A phenylalanine sits in a loop of the target, next to a cysteine, offering a binder a broad nonpolar ring to lean on. The target is a BFN domain-containing protein from Bacillota, possibly just one domain of it, and the binder is a 67-residue minibinder. Nothing here is measured: the structures are predicted, and every outcome is inferred from them.

Target sequence: METKLKKLVLEGFYHEAENVMLTIPLNAQRDIIMNLAYDTESIAIYGFLRYMLEKNKTKYLLEMTIDVMINPLCFVEGAYEVALFHTRELLKIDFSVETMEKVIFFHDIPEKLVEEKEAEAVAREIIKIEPDNCVANRILKNKK

Starting binder: MSRNLESRSPEELVELAEELLRKRHPDGSKSSSSLIDFDRFLEAFKRRARNPKTRGEAIEFLRKWEQ

Computed backbone of the complex, before any changes:
Amino acid sequence: METKLKKLVLEGFYHEAENVMLTIPLNAQRDIIMNLAYDTESIAIYGFLRYMLEKNKTKYLLEMTIDVMINPLCFVEGAYEVALFHTRELLKIDFSVETMEKVIFFHDIPEKLVEEKEAEAVAREIIKIEPDNCVANRILKNKK
Amino acid sequence: MSRNLESRSPEELVELAEELLRKRHPDGSKSSSSLIDFDRFLEAFKRRARNPKTRGEAIEFLRKWEQ
């Protein structure tokens, strides 16, 4: 199954790859995609995720896409920028502490794709919901 | 900190990667903001550091995170 999926994705047969994915339990789909991304380290994995996102932009697919870009594909030029773009999409459909913490991750990377001013604003939103949140408190205690 | 990363063993590069990543992510595994799966990431990083074709990318990653 993973060998067939790998071949389909690497060759760009995304419709057939999606049909294979649909035969797999939802709770296993993320692990299969992550395994494939680590095995290949190919941008084709993002191409497949993008194909699926265009048809149905779900929290689950967005989280999977963000994870793929940050972890197995982080060596691809622009990977963190792509991950941040999809994190902002996720925030529009899932306004939660967990998603806001993901935004702050992009302040913590060397590229500083999220600037201090935005990180502070996001941290203040987190505090309104979860006053003892360690990520938000770290950001706000480092700033005046 | 300036280091001669090209002379390091793959194992030394992995140790440095873990050090640099944990330094920037002091919240550890308690926060979902830590999007890096350290165990799998460091295993993959080690393979890159061992492979002459990808070792340069691994070293460049470390230089970015050292800043």
């Amino acid at each position: 199954m993973e060998t067939k999926l790998k071949k389909l994705v690497l060759e760009g047969f995304y419709h057939e790859a999606e049909n294979v994915m649909l035969t797999i339990p939802l709770n296993a789909q993320r692990d299969i995609i992550m395994n494939l991304a680590y095995d290949t380290e190919s941008i084709a994995i993002y191409g497949f995720l993008r194909y699926m996102l265009e048809k149905n932009k779900t929290k689950y697919l967005l989280e999977m896409t963000i994870d793929v870009m940050i972890n197995p594909l982080c060596f691809v030029e622009g990977a963190y920028e792509v991950a941040l773009f999809h994190t902002r999409e996720l925030l529009k459909i899932d306004f939660s502490v967990e998603t806001m913490e993901k935004v702050i991750f992009f302040h913590d990377i060397p590229e500083k794709l999220v600037e201090e001013k935005e990180a502070e604003a996001v941290a203040r939103e987190i505090i309104k919901i979860e006053p003892d949140n360690c990520v938000a408190n770290r950001i706000l205690k480092n700033k005046k | 900190m300036s280091r001669n990363l090209e002379s390091r063993s793959p194992e030394e590069l992995v140790e440095l990667a873990e050090e640099l990543l944990r330094k920037r992510h002091p919240d550890g595994s308690k926060s979902s903001s830590s999007l890096i799966d350290f165990d799998r990431f460091l295993e993959a990083f080690k393979r890159r550091a061992r492979n002459p074709k990808t070792r340069g990318e691994a070293i460049e990653f470390l230089r970015k995170w050292e800043q």

Each round edits the baseline, the best binder so far, and only a variant that ranks higher replaces it.

Problem: Binder Glu57, in helix 3, only grazes that ring, target Phe75. What does E57L do?

Solution: The ranking holds steady. Leucine also just brushes Phe75, so it probably sits too far out for its nonpolar surface to matter.

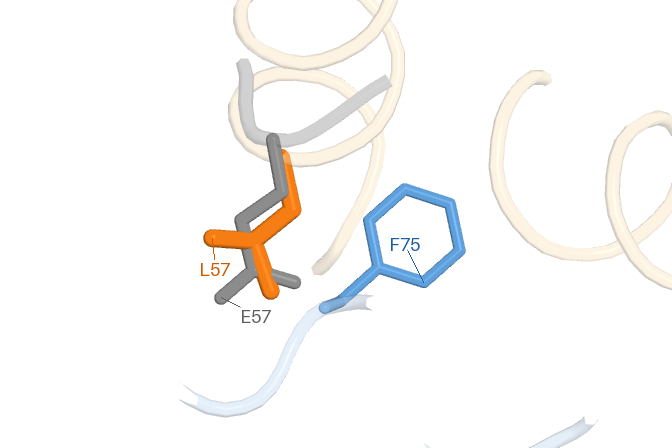
E57L beside target Phe75, with the old side chain gray, the new one orange and the target residue blue. These views use one predicted model apiece and draw its polar contacts as dashes; only those that persist from model to model count as bonds in the text.

Problem: In binder helix 2, Phe41 rests on target Asn71 and Cys74, and Phe45 on target Phe75. How do F41W and F45Y fare together?

Solution: Predicted affinity decreases. Both rings keep their partners and the tryptophan adds Phe75, but binder Asp27 loses its salt bridge to target Arg138. The larger rings may alter how the binder sits, though neither can be blamed alone.

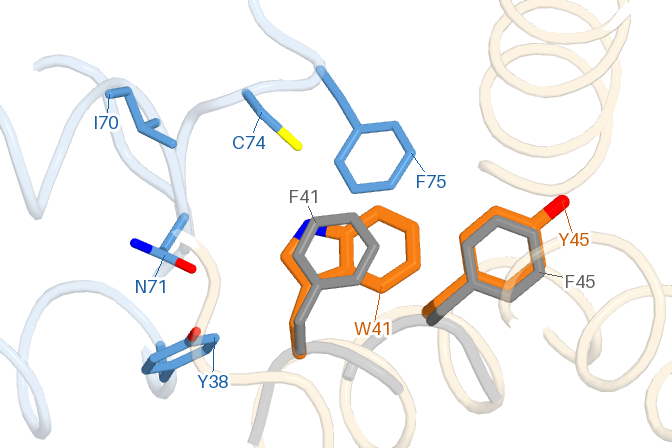
F41W and F45Y with target Tyr38, Asn71, Cys74 and Phe75.

Problem: In the binder's long loop, Ser31 skims target Glu101 and Val135, while Leu35 lies against target Ile70, Lys102 and Phe105. What follows from S31F with L35V?

Solution: The variant ranks about level. Phe31 settles against Glu101, Phe105 and Val135, while Val35 loses Lys102 but keeps the backbone hydrogen bond to target Asn71. Gain and loss may cancel, or both may be minor.

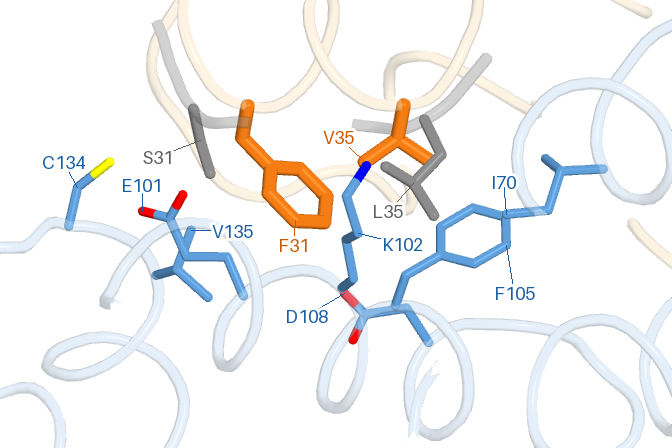
L35V and S31F among target Ile70, Glu101, Lys102, Phe105 and Val135.

Problem: Binder loop residue Asp27 meets target Cys134 and Val135 and pairs with Arg138. Binder Lys64, in helix 3, forms a salt bridge with target Glu111. What about D27M plus K64Y?

Solution: Predicted affinity is essentially unchanged. Met27 hardly reaches Arg138, but Tyr64 lies against target Tyr80, Pro110 and Glu111, hydrogen-bonding to the last, and binder Phe61 gains target Cys74. These contacts may offset the lost salt bridges.

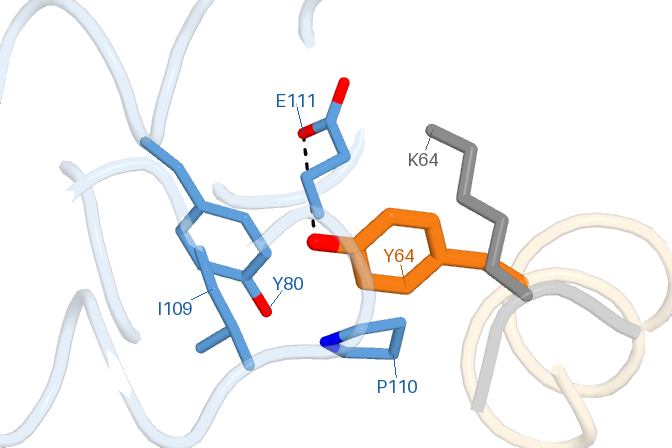
K64Y with target Tyr80, Ile109, Pro110 and Glu111.

Problem: Ala58, in binder helix 3, has only glancing contact with target Phe75. Where does A58M rank?

Solution: About where the baseline does. Methionine reaches Phe75, as does binder Phe41, but binder Phe45 loses it. The side chains seem to trade places around a ring with limited surface to share.

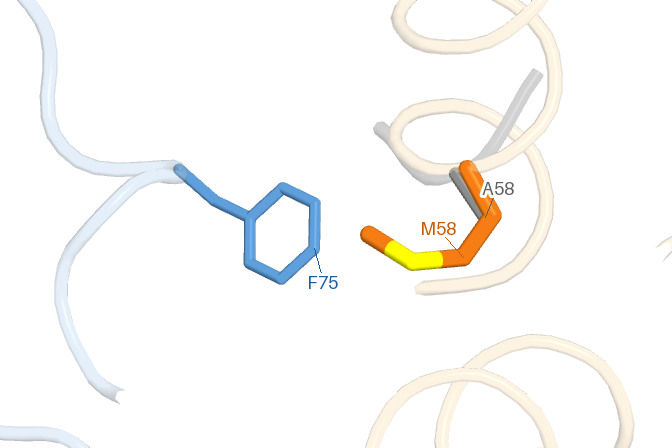
A58M next to target Phe75.

Problem: In the binder loop, His25 leans on target Phe105, and the backbone of Asp37 hydrogen-bonds to target Asn71. What comes of H25A and D37S?

Solution: This pair ranks lower. Ser37 keeps the backbone bond, but Ala25 has no lasting contact, and binder Asp27 loses its salt bridge to target Arg138. Removing the histidine ring may loosen the loop, although the serine could also contribute.

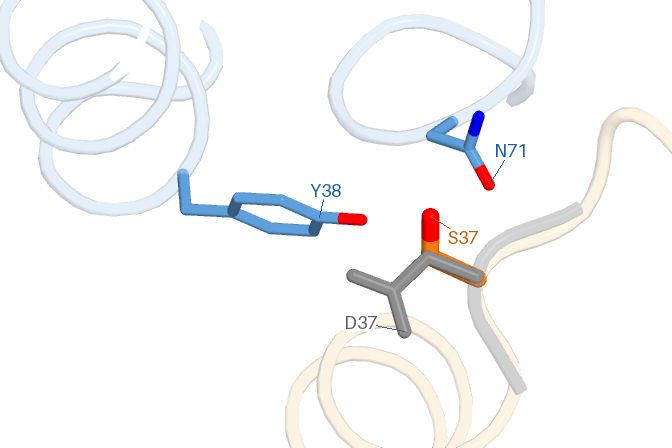
D37S with target Tyr38 and Asn71.

Problem: Binder Leu35 touches target Ile70, Lys102 and Phe105. Binder Arg48, in helix 2, pairs with target Glu41 and lies against Phe75. What happens with L35P and R48K?

Solution: Predicted affinity increases, and both edits enter the baseline. Pro35 gives up Lys102 but keeps Ile70, Phe105 and the backbone bond to target Asn71, while Lys48 keeps the arginine's partners. Binder Lys64 now rests against target Glu111, and binder Glu57 nears the like-charged Glu41. The contacts offer no clear explanation: proline may steady the loop, or lysine may fit better.

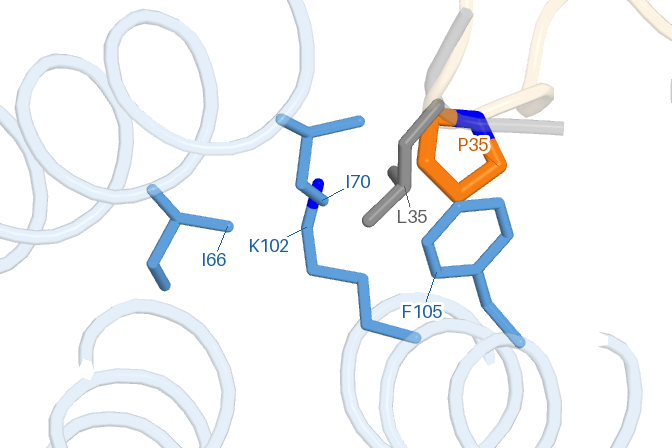
L35P with target Ile66, Ile70, Lys102 and Phe105.

Problem: Binder Asp27 touches target Cys134 and forms its salt bridge with Arg138, while binder Ile36, also in the loop, sits on target Phe105. How do D27N and I36L compare?

Solution: They rank lower. Asn27 merely brushes Cys134, and Leu36 only skims target Ile70, Asn71 and Phe105. Both edits look conservative, yet one removes a charge and the other moves a branch point, and either could loosen the loop's hold.

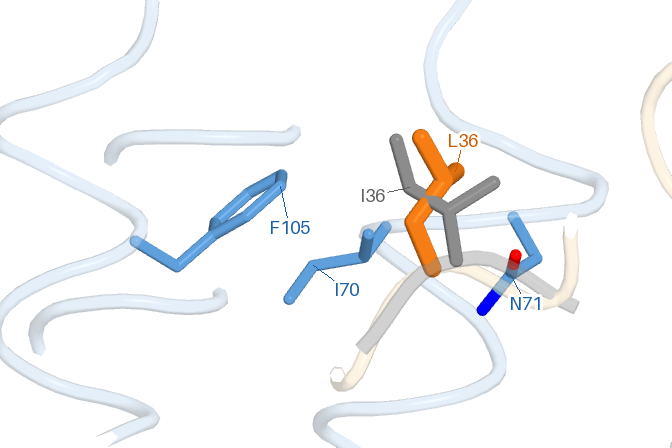
I36L near target Ile70, Asn71 and Phe105.

Problem: Ser33 in the binder loop hydrogen-bonds to target Glu101, and binder Lys48 engages target Glu41 and Phe75. What is the effect of S33Q with K48E?

Solution: Predicted affinity decreases sharply. Gln33 finds no steady partner, and Glu48, though still on Phe75, puts its negative charge against Glu41. Binder Pro26 also loses target Arg138, and binder Phe41 loses target Asn71. Turning attraction into repulsion is a likely cause, alongside the missing serine bond.

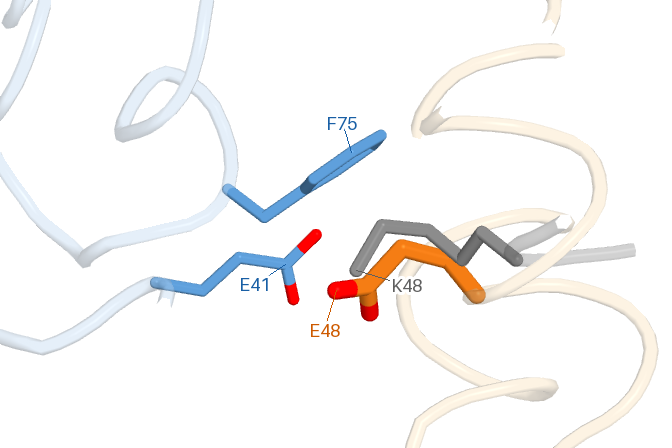
K48E with target Glu41 and Phe75.

Problem: Arg40, in binder helix 2, hydrogen-bonds to target Asn35 and lies on Tyr38. Binder Lys48 meets target Glu41 and Phe75. What do R40E and K48G bring?

Solution: The variant ranks far lower. It cannot be placed reliably on the target, so there are no new contacts to read. Helix 2 plausibly suffers from losing positive charge, and glycine may also weaken the helix itself.

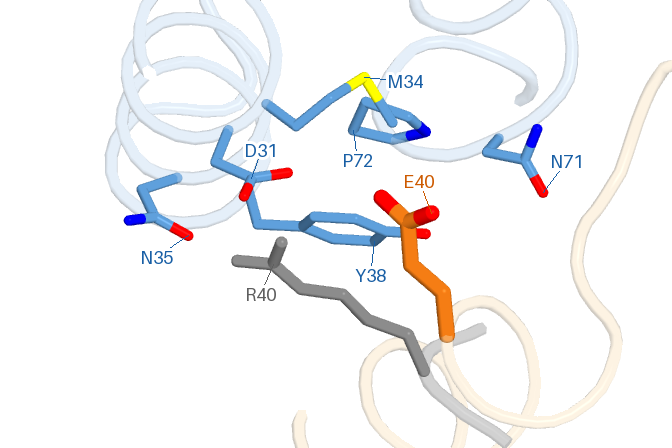
R40E, with the variant laid onto the earlier design's pose, near target Asp31, Asn35 and Tyr38.

Problem: Binder Pro35 sits on target Ile70 and Phe105, and binder Phe41 on target Asn71 and Cys74. Where do P35L and F41K lead?

Solution: To a lower rank. The pose shifts, Leu35 loses steady contact, and Lys41 hydrogen-bonds to the Ile70 backbone while keeping the ring's partners. Binder Arg24 gains a salt bridge to target Glu111, but binder Ala44 leaves target Tyr38. Since leucine makes good contact in the starting design, suspicion falls mainly on putting a charge where the ring was.

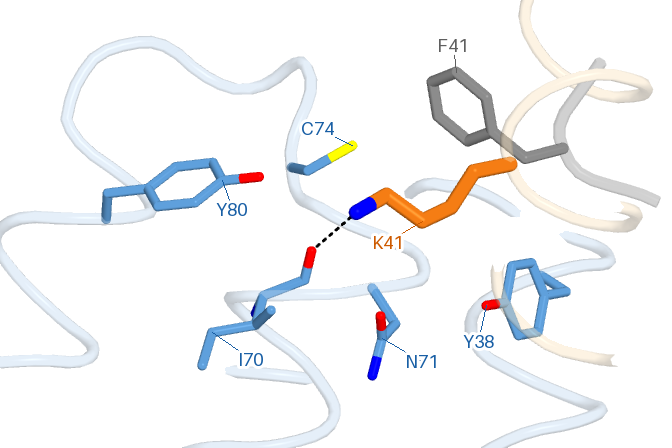
F41K, with the old binder laid onto the new pose, among target Ile70, Asn71 and Cys74.

Problem: In binder helix 3, Glu57 lies near the like charge of target Glu41, and Trp65 covers target Tyr80, Ile109 and Pro110. What results from E57L and W65F?

Solution: Predicted affinity decreases. Leu57 just grazes target Phe75, and Phe65 retains only Pro110. Because E57L alone makes little difference in the starting design, the smaller ring's loss of Tyr80 and Ile109 is the likelier cause.

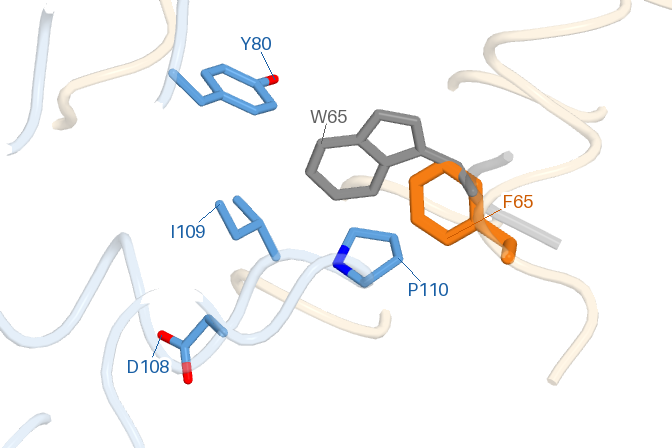
W65F with target Tyr80, Asp108, Ile109 and Pro110.

Problem: Ala44, in binder helix 2, touches target Tyr38. How does A44M fare?

Solution: The rank hardly moves. Methionine spreads across target Tyr38, Glu41, Pro72 and Phe75, but among other losses, binder Phe41 leaves target Asn71 and binder Phe45 leaves Phe75. The long side chain apparently gains at its neighbors' expense.

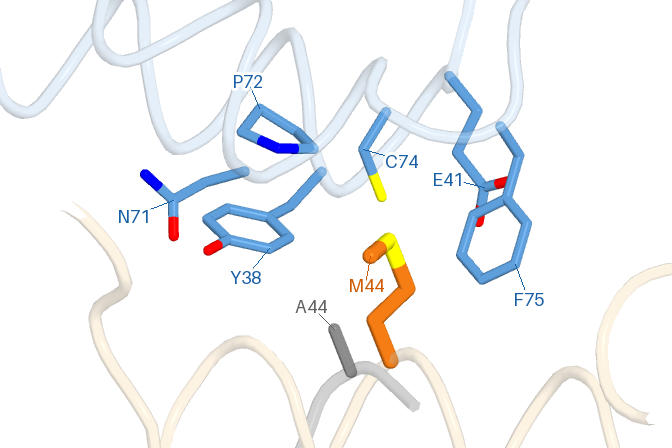
A44M among target Tyr38, Glu41, Pro72 and Phe75.

Problem: Binder Trp65 still lies across target Tyr80, Ile109 and Pro110. What does W65Y do?

Solution: It ranks higher and joins the baseline. Tyr65 stays on Pro110 and hydrogen-bonds to Tyr80, while binder His25 picks up Ile109. The phenylalanine tried here has the same ring without the hydroxyl, which suggests that the hydrogen bond makes the smaller ring worthwhile.

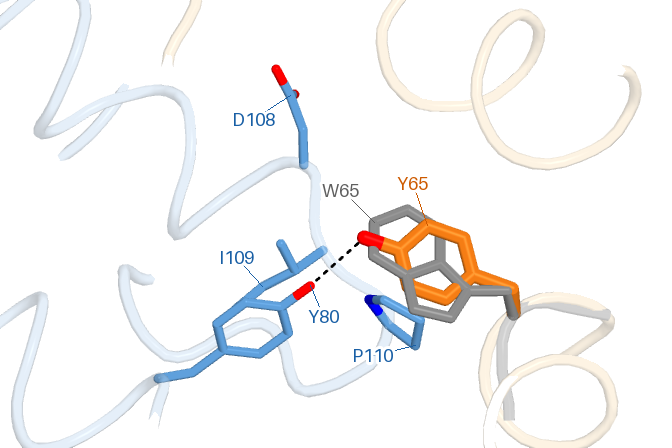
W65Y with target Tyr80, Asp108, Ile109 and Pro110.

Problem: Binder Ile36 rests on target Phe105. What follows when I36V trims it by one carbon?

Solution: Predicted affinity decreases. Valine still meets Phe105, but contacts around it rearrange: binder Asp27 no longer nestles against target Val135 and Arg138, and binder Ser32 replaces Ser33 at target Glu98. Isoleucine's shape may help position the whole loop.

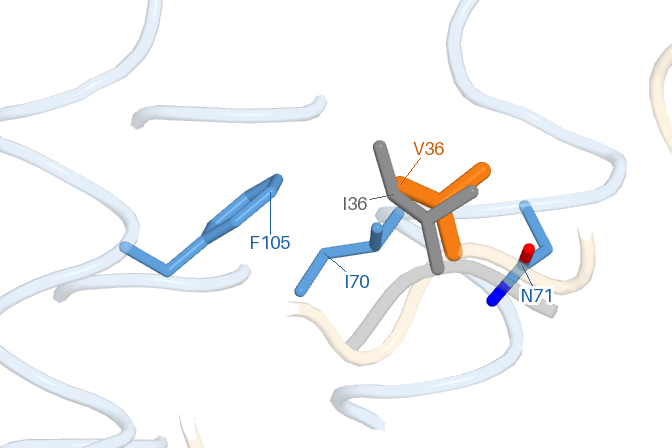
I36V near target Ile70, Asn71 and Phe105.

Problem: Binder Phe41 now spans target Asn71, Cys74 and Phe75. Where does F41V rank?

Solution: Far below the baseline. Valine reaches only Asn71, and although binder Ala44 gains Phe75, binder His25 loses target Phe105 and Asp108. The ring probably fills a space that determines how the rest of the binder sits.

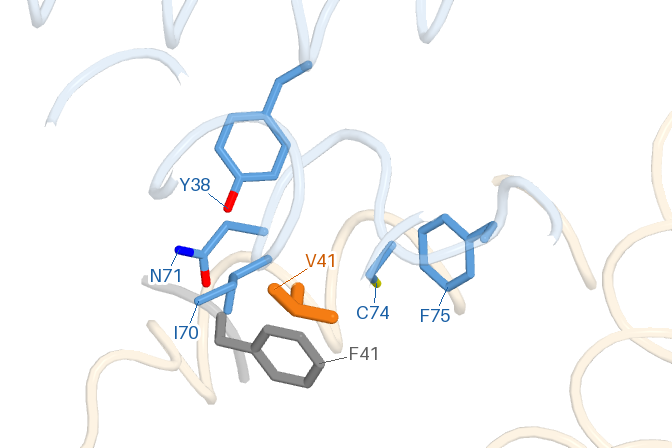
F41V with target Tyr38, Asn71, Cys74 and Phe75.

Problem: Binder Pro35 contacts target Ile70 and Phe105, with a backbone bond to Asn71. What comes of P35V?

Solution: Predicted affinity stays about the same, so proline remains. Valine keeps those contacts and adds target Lys102. Proline's rigidity therefore seems dispensable when another compact nonpolar residue takes its place.

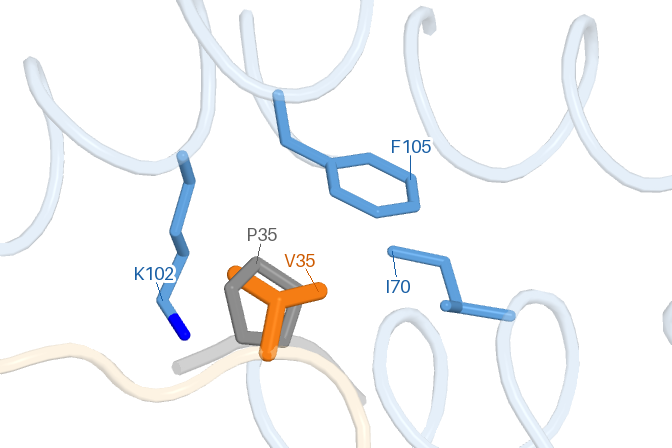
P35V with target Ile70, Lys102 and Phe105.

Problem: With binder Ile36 on target Phe105, and binder Phe41 on target Asn71, Cys74 and Phe75, how do I36L and F41V fare together?

Solution: The pair ranks lower. Leu36 holds Phe105, but Val41 again reaches only Asn71, which probably accounts for the loss. The drop is milder than with F41V alone, for reasons the contacts leave unclear.

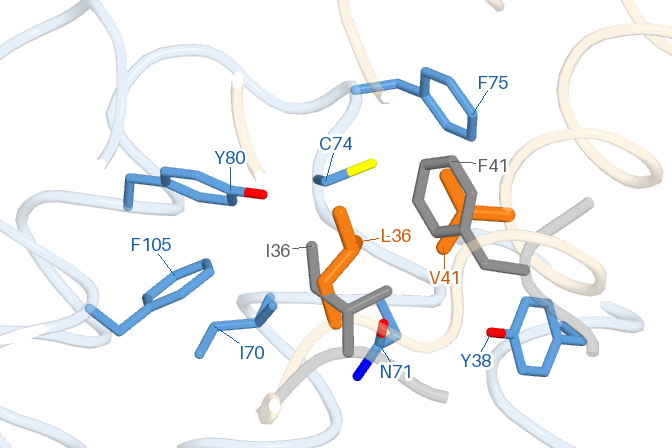
F41V and I36L among target Asn71, Cys74, Phe75 and Phe105.

The best design carries L35P, R48K and W65Y. It ranks far higher than the start, and its interface is predicted with confidence.

Final sequence: MSRNLESRSPEELVELAEELLRKRHPDGSKSSSSPIDFDRFLEAFKRKARNPKTRGEAIEFLRKYEQ

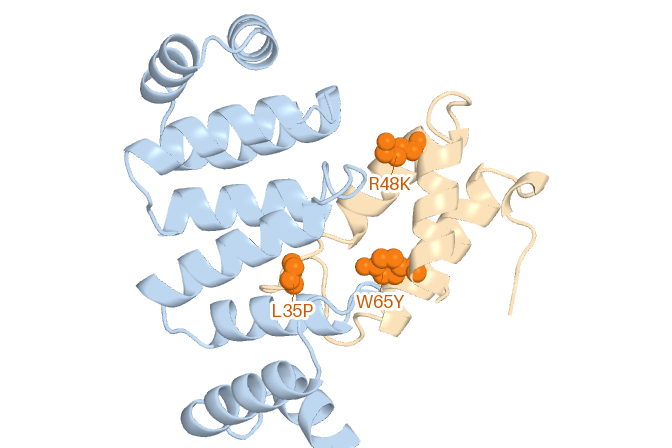
The final complex, with the target pale blue, the binder pale orange and the side chains from L35P, R48K and W65Y as orange spheres.

So what does this target want? On binder helix 2, the predictions favor phenylalanine at 41, against target Asn71, Cys74 and Phe75, and a positive side chain at 48, facing target Glu41. They also support keeping arginine at 40, by target Asn35 and Tyr38, though the evidence for 40 and 48 comes from paired edits. On helix 3, they favor tyrosine at 65, bonded to target Tyr80 and resting on Pro110.

In the binder loop, they favor proline or valine at 35 and isoleucine at 36, beside target Phe105. Less certainly, binder His25, Asp27 and Ser33 are worth keeping for their respective target partners, Phe105, Arg138 and Glu101.

The predictions discourage acidic residues at binder positions 40 and 48, a small or charged residue at 41, and trimming 36. Extra nonpolar bulk around target Phe75 earns no predicted gain, apparently because the binder already covers that ring.